Mutating a minibinder against a nuclear transport factor 2 family protein

An exposed strand edge needs hydrogen-bond partners, nonpolar side chains favor burial, and charged groups give up water only at a cost. A binder meets all these demands at this site on a nuclear transport factor 2 family protein from Weeksellaceae.

Target sequence: MRRLNMFLLLLLPIFIFSQTNEEFSIFSQILTEKIEKSKKKIVLQKETYVLTSEKQKEFKYKYLKTNFKDLELETFNDFKNLNNKKFIFENKFDKKLNVTFIDNEEITALFKSHTAWEDFYKKYKNAIGIIEFSRIGFNKSKTQALLYYSKTSGFSNGHGNYIFLKKINGKWIKVLEVMAWIS

Starting minibinder, 73 residues: MPKTLRVKLVSPRETLNLEFDRGNLKEPTRVTPSSSDSPRDRFARVPVTFENATAEEQPLLADAIRAAIRRRR

Predicted starting complex, target first:
Amino acid sequence: MRRLNMFLLLLLPIFIFSQTNEEFSIFSQILTEKIEKSKKKIVLQKETYVLTSEKQKEFKYKYLKTNFKDLELETFNDFKNLNNKKFIFENKFDKKLNVTFIDNEEITALFKSHTAWEDFYKKYKNAIGIIEFSRIGFNKSKTQALLYYSKTSGFSNGHGNYIFLKKINGKWIKVLEVMAWIS
Amino acid sequence: MPKTLRVKLVSPRETLNLEFDRGNLKEPTRVTPSSSDSPRDRFARVPVTFENATAEEQPLLADAIRAAIRRRR
């Protein structure tokens, strides 16, 4: 029985920790930047981005470091480890951001139809589209952050990006974005 | 810095390799298809890999990339 207990103890570290206040600070900053001039509603996918093994074929540290010169391997690995499975977004946004969640079940149901985008905007009036975030990877010192962001607003109108931020004088500053996909 | 930018697009039917002259980011100078076996994405997302375009150049290529994708759909 002691050998079985050792096996069960090895399984416990698999759990992913909840989203932090620092993550929500960055999410809120990015949402404000992306929609400030539109003043529209935010419809956020409830399930976070998953970095699948297929996506990892093109998602390498050396590739990102070409554009994110200061990116530490620790920040990249934390992003990878947090996003190997989905996480359910916590409802911690400031009310002034007017964030509404949409889950995978509703998206799947809507997108069985060729009128999906018309139906989406009928239900979610003044939305900028469907927004997706990842979990945010940090280095140990919490001076670097890496995340995925996407916005899709039409069948051929969307993009997904990796965003690199640095903490400068106590504030998160976006350094650069690198495009992951386009539609 | 190389004069030619290379961009790889992975779509459900094919992979497209685009080349651009740094002096003209509006139109590719070469488009080379190859086979692809990727499943169709419900949002019609096309993964993009940049060989040598900077983060500042990447958004300037977006319209030309979309045009190349739309011609193949």
């Amino acid at each position: 029985m002691r050998r079985l207990n050792m096996f069960l103890l090895l399984l416990l570290p698999i759990f992913i920790f909840s989203q932090t206040n620092e993550e929500f600070s960055i999410f809120s900053q990015i949402l404000t930047e992306k929609i400030e001039k539109s003043k529209k509603k935010i419809v956020l996918q409830k399930e976070t981005y998953v970095l699948t093994s297929e996506k990892q074929k093109e998602f390498k540290y050396k590739y990102l470091k070409t554009n994110f010169k200061d990116l530490e391997l620790e920040t990249f690995n934390d992003f990878k480890n947090l996003n190997n499975k989905k996480f359910i977004f916590e409802n911690k946004f400031d009310k002034k951001l007017n964030v509404t969640f949409i889950d995978n079940e509703e998206i799947t149901a809507l997108f069985k139809s060729h009128t999906a985008w018309e139906d989406f905007y009928k239900k979610y009036k003044n939305a900028i589209g469907i927004i997706e975030f990842s979990r945010i990877g940090f280095n140990k010192s919490k001076t670097q952050a890496l995340l995925y962001y996407s916005k899709t607003s039409g069948f051929s109108n969307g993009h997904g990006n990796y965003i690199f931020l640095k903490k400068i004088n106590g504030k998160w500053i976006k350094v650069l974005e690198v495009m992951a996909w386009i539609s | 810095m190389p004069k030619t930018l290379r961009v790889k697009l992975v779509s459900p039917r094919e992979t497209l390799n685009l080349e651009f002259d740094r002096g003209n980011l509006k139109e590719p100078t070469r488009v080379t298809p190859s086979s692809s076996d990727s499943p169709r994405d419900r949002f019609a997302r096309v993964p993009v890999t940049f060989e040598n375009a900077t983060a500042e150049e990447q958004p300037l290529l977006a319209d030309a990339i979309r045009a190349a994708i739309r011609r193949r759909r």

All structures and outcomes here come from computation rather than measurement. Every mutation is in the binder, and each mutant is compared with the parent sequence, the best design so far, which stays the same unless a replacement is stated.

Problem: Is the Val48Arg mutant going to bind the target worse?

Solution: Yes, far worse, by prediction. Val48, in the binder's fourth strand, shares a backbone hydrogen bond with target Ala180 and rests against Trp181 and Ile182. With arginine, the binder cannot be placed reliably. A long, charged side chain probably suits this nonpolar surface poorly.

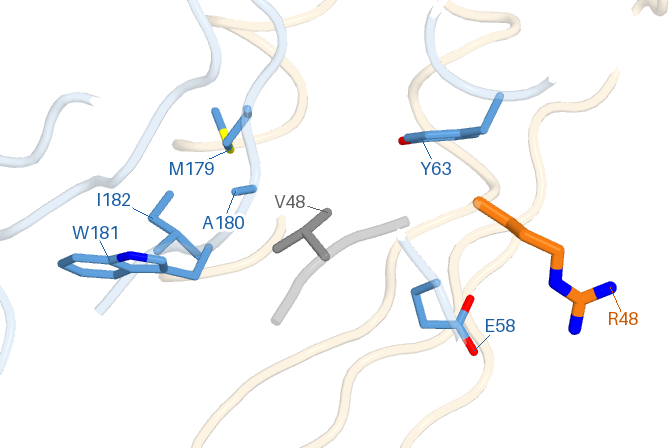
Val48Arg laid onto the parent's pose near target Ala180, Trp181 and Ile182, with the old side chain gray, the new one orange and target residues blue. These views use one predicted model apiece and draw its polar contacts as dashes; some don't hold up in repeat predictions, and the text doesn't count them.

Problem: Does the Arg45Leu mutant bind more tightly than the parent sequence?

Solution: No; predicted binding is much weaker. Binder loop residue Arg45 forms a salt bridge with target Glu132 and lies against Trp181. The mutant has no dependable bound arrangement, suggesting that a nonpolar side chain cannot replace arginine's reach and charge.

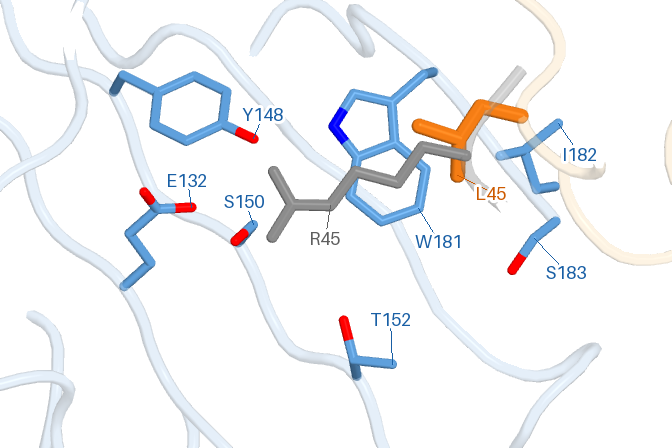
Arg45Leu beside target Glu132 and Trp181.

Problem: Does Phe50Asn make this a better binder?

Solution: No, a far worse one in the model. Phe50, in the binder's fourth strand, touches target Met179 and hydrogen-bonds through its backbone to Tyr63. Asparagine could still offer that backbone bond, yet the complex becomes uncertain, so the nonpolar ring probably matters.

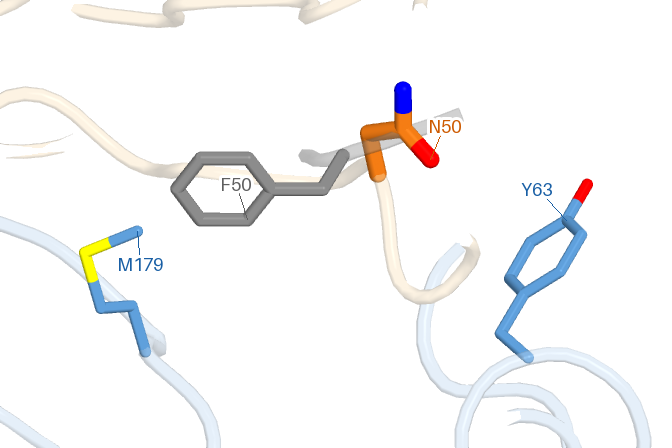
Phe50Asn beside target Tyr63 and Met179.

Problem: Does Arg45Gly improve affinity for the target?

Solution: No, predicted affinity drops sharply, and no convincing complex emerges. Glycine removes the side chain that meets target Glu132 and Trp181. It may also loosen the loop, but since leucine fails too, losing arginine's interactions is the simpler explanation.

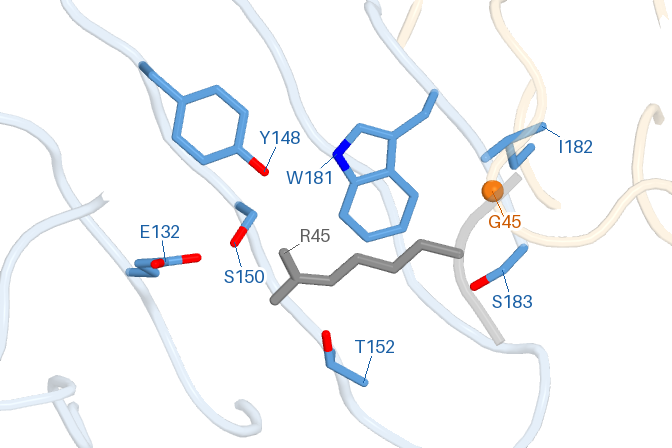
Arg45Gly beside target Glu132 and Trp181.

Problem: What is the expected effect of Ala53Tyr on binding?

Solution: It is expected to diminish binding. Binder loop residue Ala53 only grazes target Asn67. Tyrosine's ring may be too bulky here, although the mutant's placement is too uncertain to show a clash.

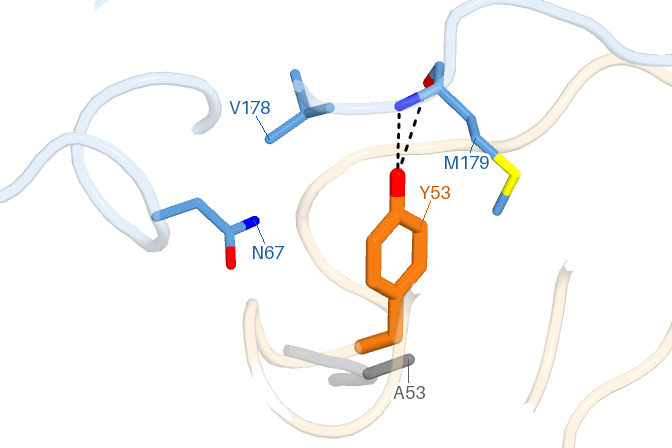
Ala53Tyr near target Asn67, Val178 and Met179.

Problem: Does Ala62Ile make the binder hold the target better?

Solution: No, predicted binding stays about the same. Ala62, in the binder's helix, hardly reaches target Met179 and Ile182, whereas isoleucine settles against Met179. Meanwhile, binder Gln58 trades its hydrogen bond to the Met179 backbone for one to target Asn67, and binder Ala55 loses its packing against Asn67. Gains and losses seem to cancel.

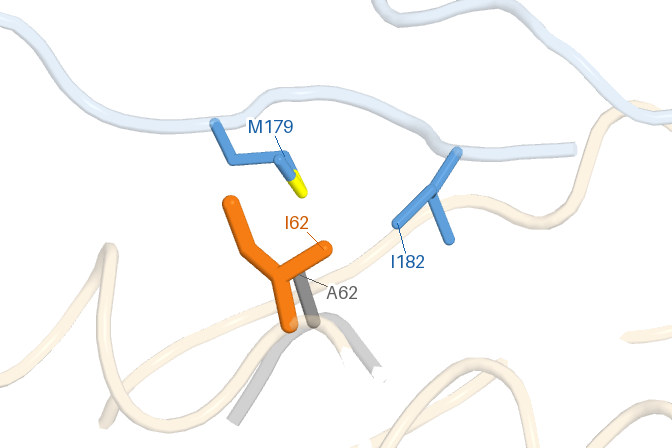
Ala62Ile beside target Met179 and Ile182.

Problem: Is the Arg40Pro mutant going to bind the target worse?

Solution: No, it is predicted to bind far better, and it becomes the parent sequence. Neither residue at this binder loop position keeps contact with the target, though binder Val48 gains packing against target Met179. Proline restricts the backbone and may hold the loop in a favorable shape; the contacts alone do not explain so large a gain.

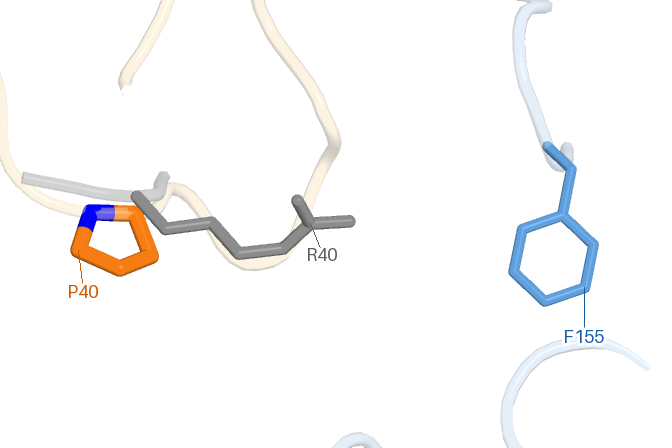
Arg40Pro with target Phe155.

Problem: Does the Val48Met mutant bind more tightly than the parent sequence?

Solution: No; modelled binding is weaker. Methionine keeps the backbone bond to target Ala180 but leans on Ile182 instead of Met179 and Trp181. Binder Thr49, Ala62 and Ile65 gain contacts, while binder Phe43 loses target Ile107 and binder Ala55 loses its hold on target Asn67. The longer side chain appears to shift an interface that compact, strand-favoring valine fits better.

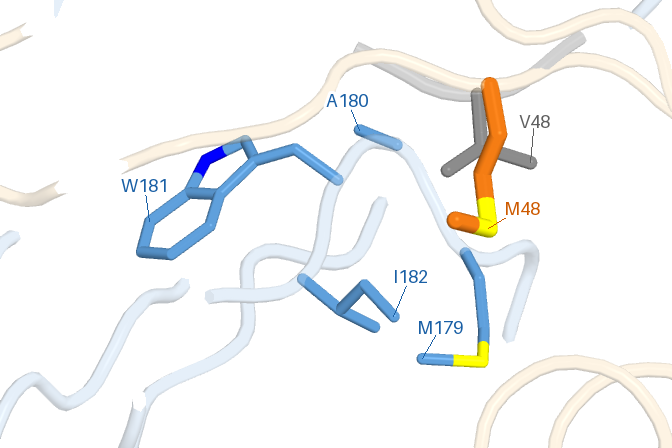
Val48Met beside target Met179, Ala180, Trp181 and Ile182.

Problem: Does Arg42Trp make this a better binder?

Solution: No, a worse one, by prediction. Binder loop residue Arg42 hydrogen-bonds to Asn104 and Thr108 on a target helix and lies along Ile107. Tryptophan contacts target Phe111 instead, and binder Thr49 gains contact with target Glu58. The new packing apparently cannot repay the lost interactions.

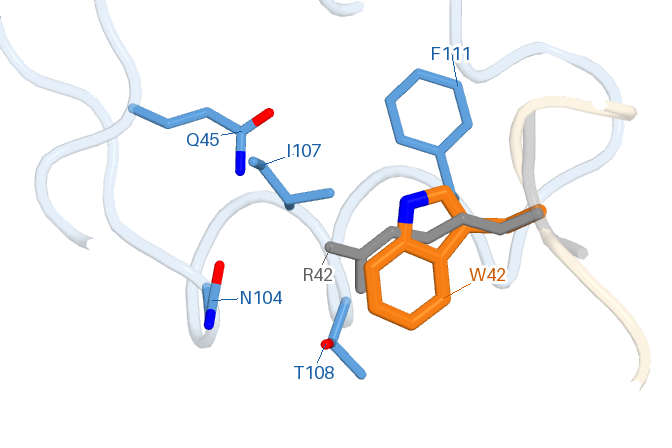
Arg42Trp near target Asn104, Ile107, Thr108 and Phe111.

Problem: Does Phe43Thr improve affinity for the target?

Solution: No, computed affinity falls steeply. From its binder loop, Phe43 nestles among target Ile107, Phe111, Trp117, Ile130 and Thr152. Threonine makes no lasting contact, probably being too small and polar for this largely hydrophobic pocket. Binder Lys8 also loses its salt bridge to target Glu58, and binder Arg42 lets go of Asn104 and Ile107.

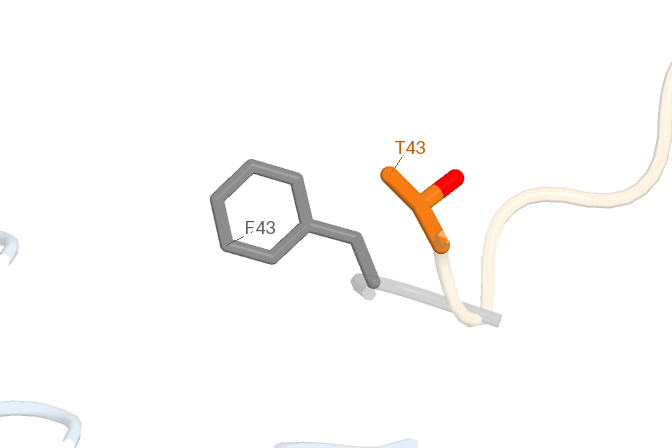
Phe43Thr, with the parent binder laid onto the new pose and no target residue near enough to draw.

Problem: What is the expected effect of Ser38Pro on binding?

Solution: It is expected to diminish binding greatly. Neither residue at this binder loop position steadily touches the target, but binder Val48 loses its packing against target Met179. That hardly explains the size of the drop; proline may force an unsuitable loop shape here.

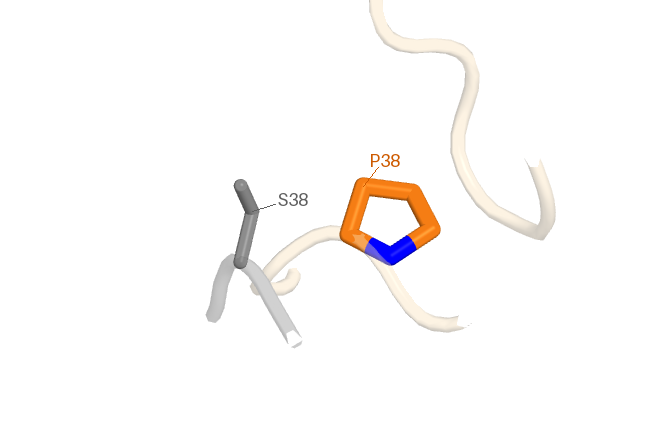
Ser38Pro, with no target residue near enough to draw.

Problem: Does Pro47Glu make the binder hold the target better?

Solution: No, modelled binding stays about the same. Pro47, in the binder's fourth strand, skims target Ala180 and Trp181. Glutamate does likewise and brushes target Lys55 without forming a salt bridge. Binder Gln58 gains a hydrogen bond to target Asn67, while binder Lys8, Arg42 and Phe43 lose contact with target Glu58, Asn104 and Ile107, respectively, with little net effect.

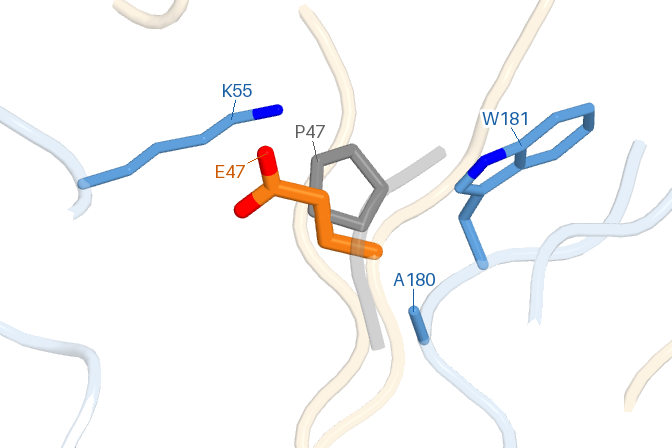
Pro47Glu near target Lys55, Ala180 and Trp181.

Problem: Is the Ala53Val mutant going to bind the target worse?

Solution: No, better, by prediction, so Val53 joins Pro40 in the parent sequence. Like alanine, valine only grazes target Asn67, but binder Thr49 gains packing against target Glu58. A small branched side chain may steady this loop without tyrosine's bulk, making the benefit indirect.

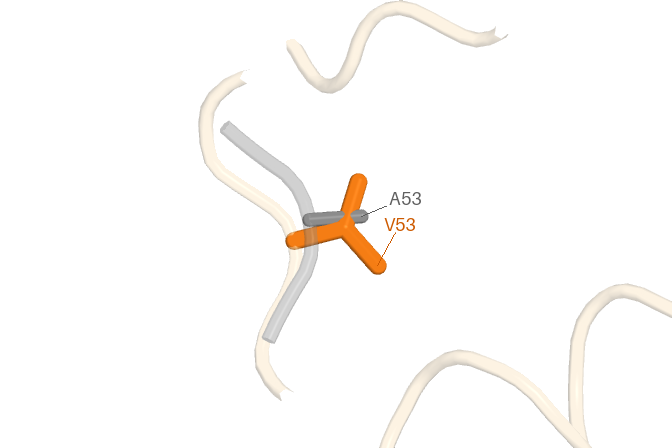
Ala53Val, with no target residue near enough to draw.

Problem: Does the Gly23Asp mutant bind more tightly than the parent sequence?

Solution: No, predicted binding is essentially unchanged. Neither residue at this binder loop position maintains a target contact, which may explain the tolerance for added charge. Binder Val48 loses its packing against target Met179, so that contact alone seems not to decide outcomes.

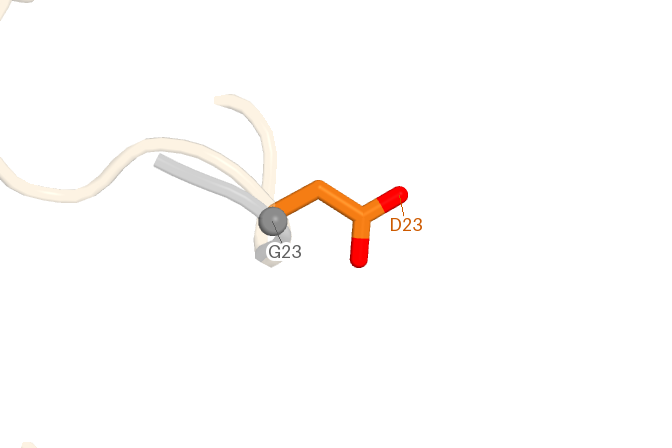
Gly23Asp, with no target residue near enough to draw.

Problem: Does Phe43Ile make this a better binder?

Solution: No, a far worse one in the model. Isoleucine keeps none of phenylalanine's pocket contacts, and neighboring binder Arg42 loses target Asn104, Ile107 and Thr108. Taken with the threonine mutant, this suggests that hydrophobicity is not enough and that the pocket needs the ring's reach and flat shape.

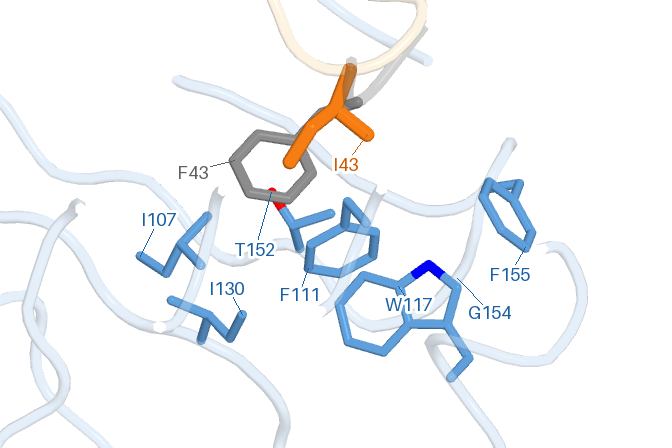
Phe43Ile near target Ile107, Phe111, Trp117, Ile130 and Thr152.

Problem: Does Thr54Ser improve affinity for the target?

Solution: No, predicted affinity is steady. Both residues at this binder loop position touch target Asn67 only lightly, so threonine's extra methyl group seems to contribute little.

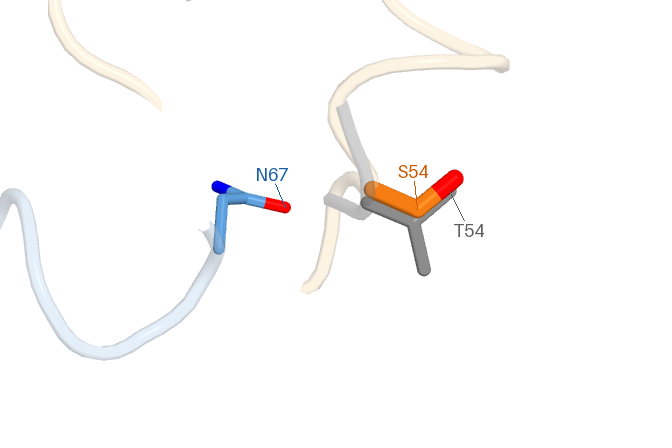
Thr54Ser beside target Asn67.

The best design overall is Arg40Pro+Ala53Val, which has a confidently modelled interface and is predicted to bind far better than the starting minibinder.

Final sequence: MPKTLRVKLVSPRETLNLEFDRGNLKEPTRVTPSSSDSPPDRFARVPVTFENVTAEEQPLLADAIRAAIRRRR

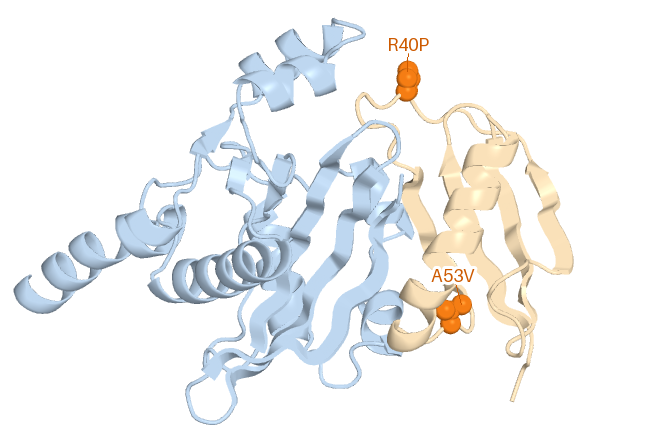
The whole final complex, with the target pale blue, the binder pale orange and the side chains of Arg40Pro+Ala53Val as orange spheres.

The predictions favor a binder strand that pairs with the target's, using the backbones of binder Val46 and Val48 to bond to target Ile182 and Ala180. They favor compact, nonpolar valine at binder position 48, phenylalanine at 50 against target Met179, and phenylalanine at 43 in the hydrophobic pocket. Arginine is preferred at 42, for hydrogen bonds to the target helix, and at 45, against target Trp181, although its initial salt bridge is absent from the final model. Binder Lys8 and helix residues Ala55, Gln58, Arg66, Arg70 and Arg73 add polar contacts that no mutation tests directly.

Away from the main contacts, the predictions favor proline at binder position 40 and valine at 53. They argue against proline at 38, a bulky ring at 42 or 53, long or charged side chains at 48, and smaller replacements for Phe43, Arg45 or Phe50.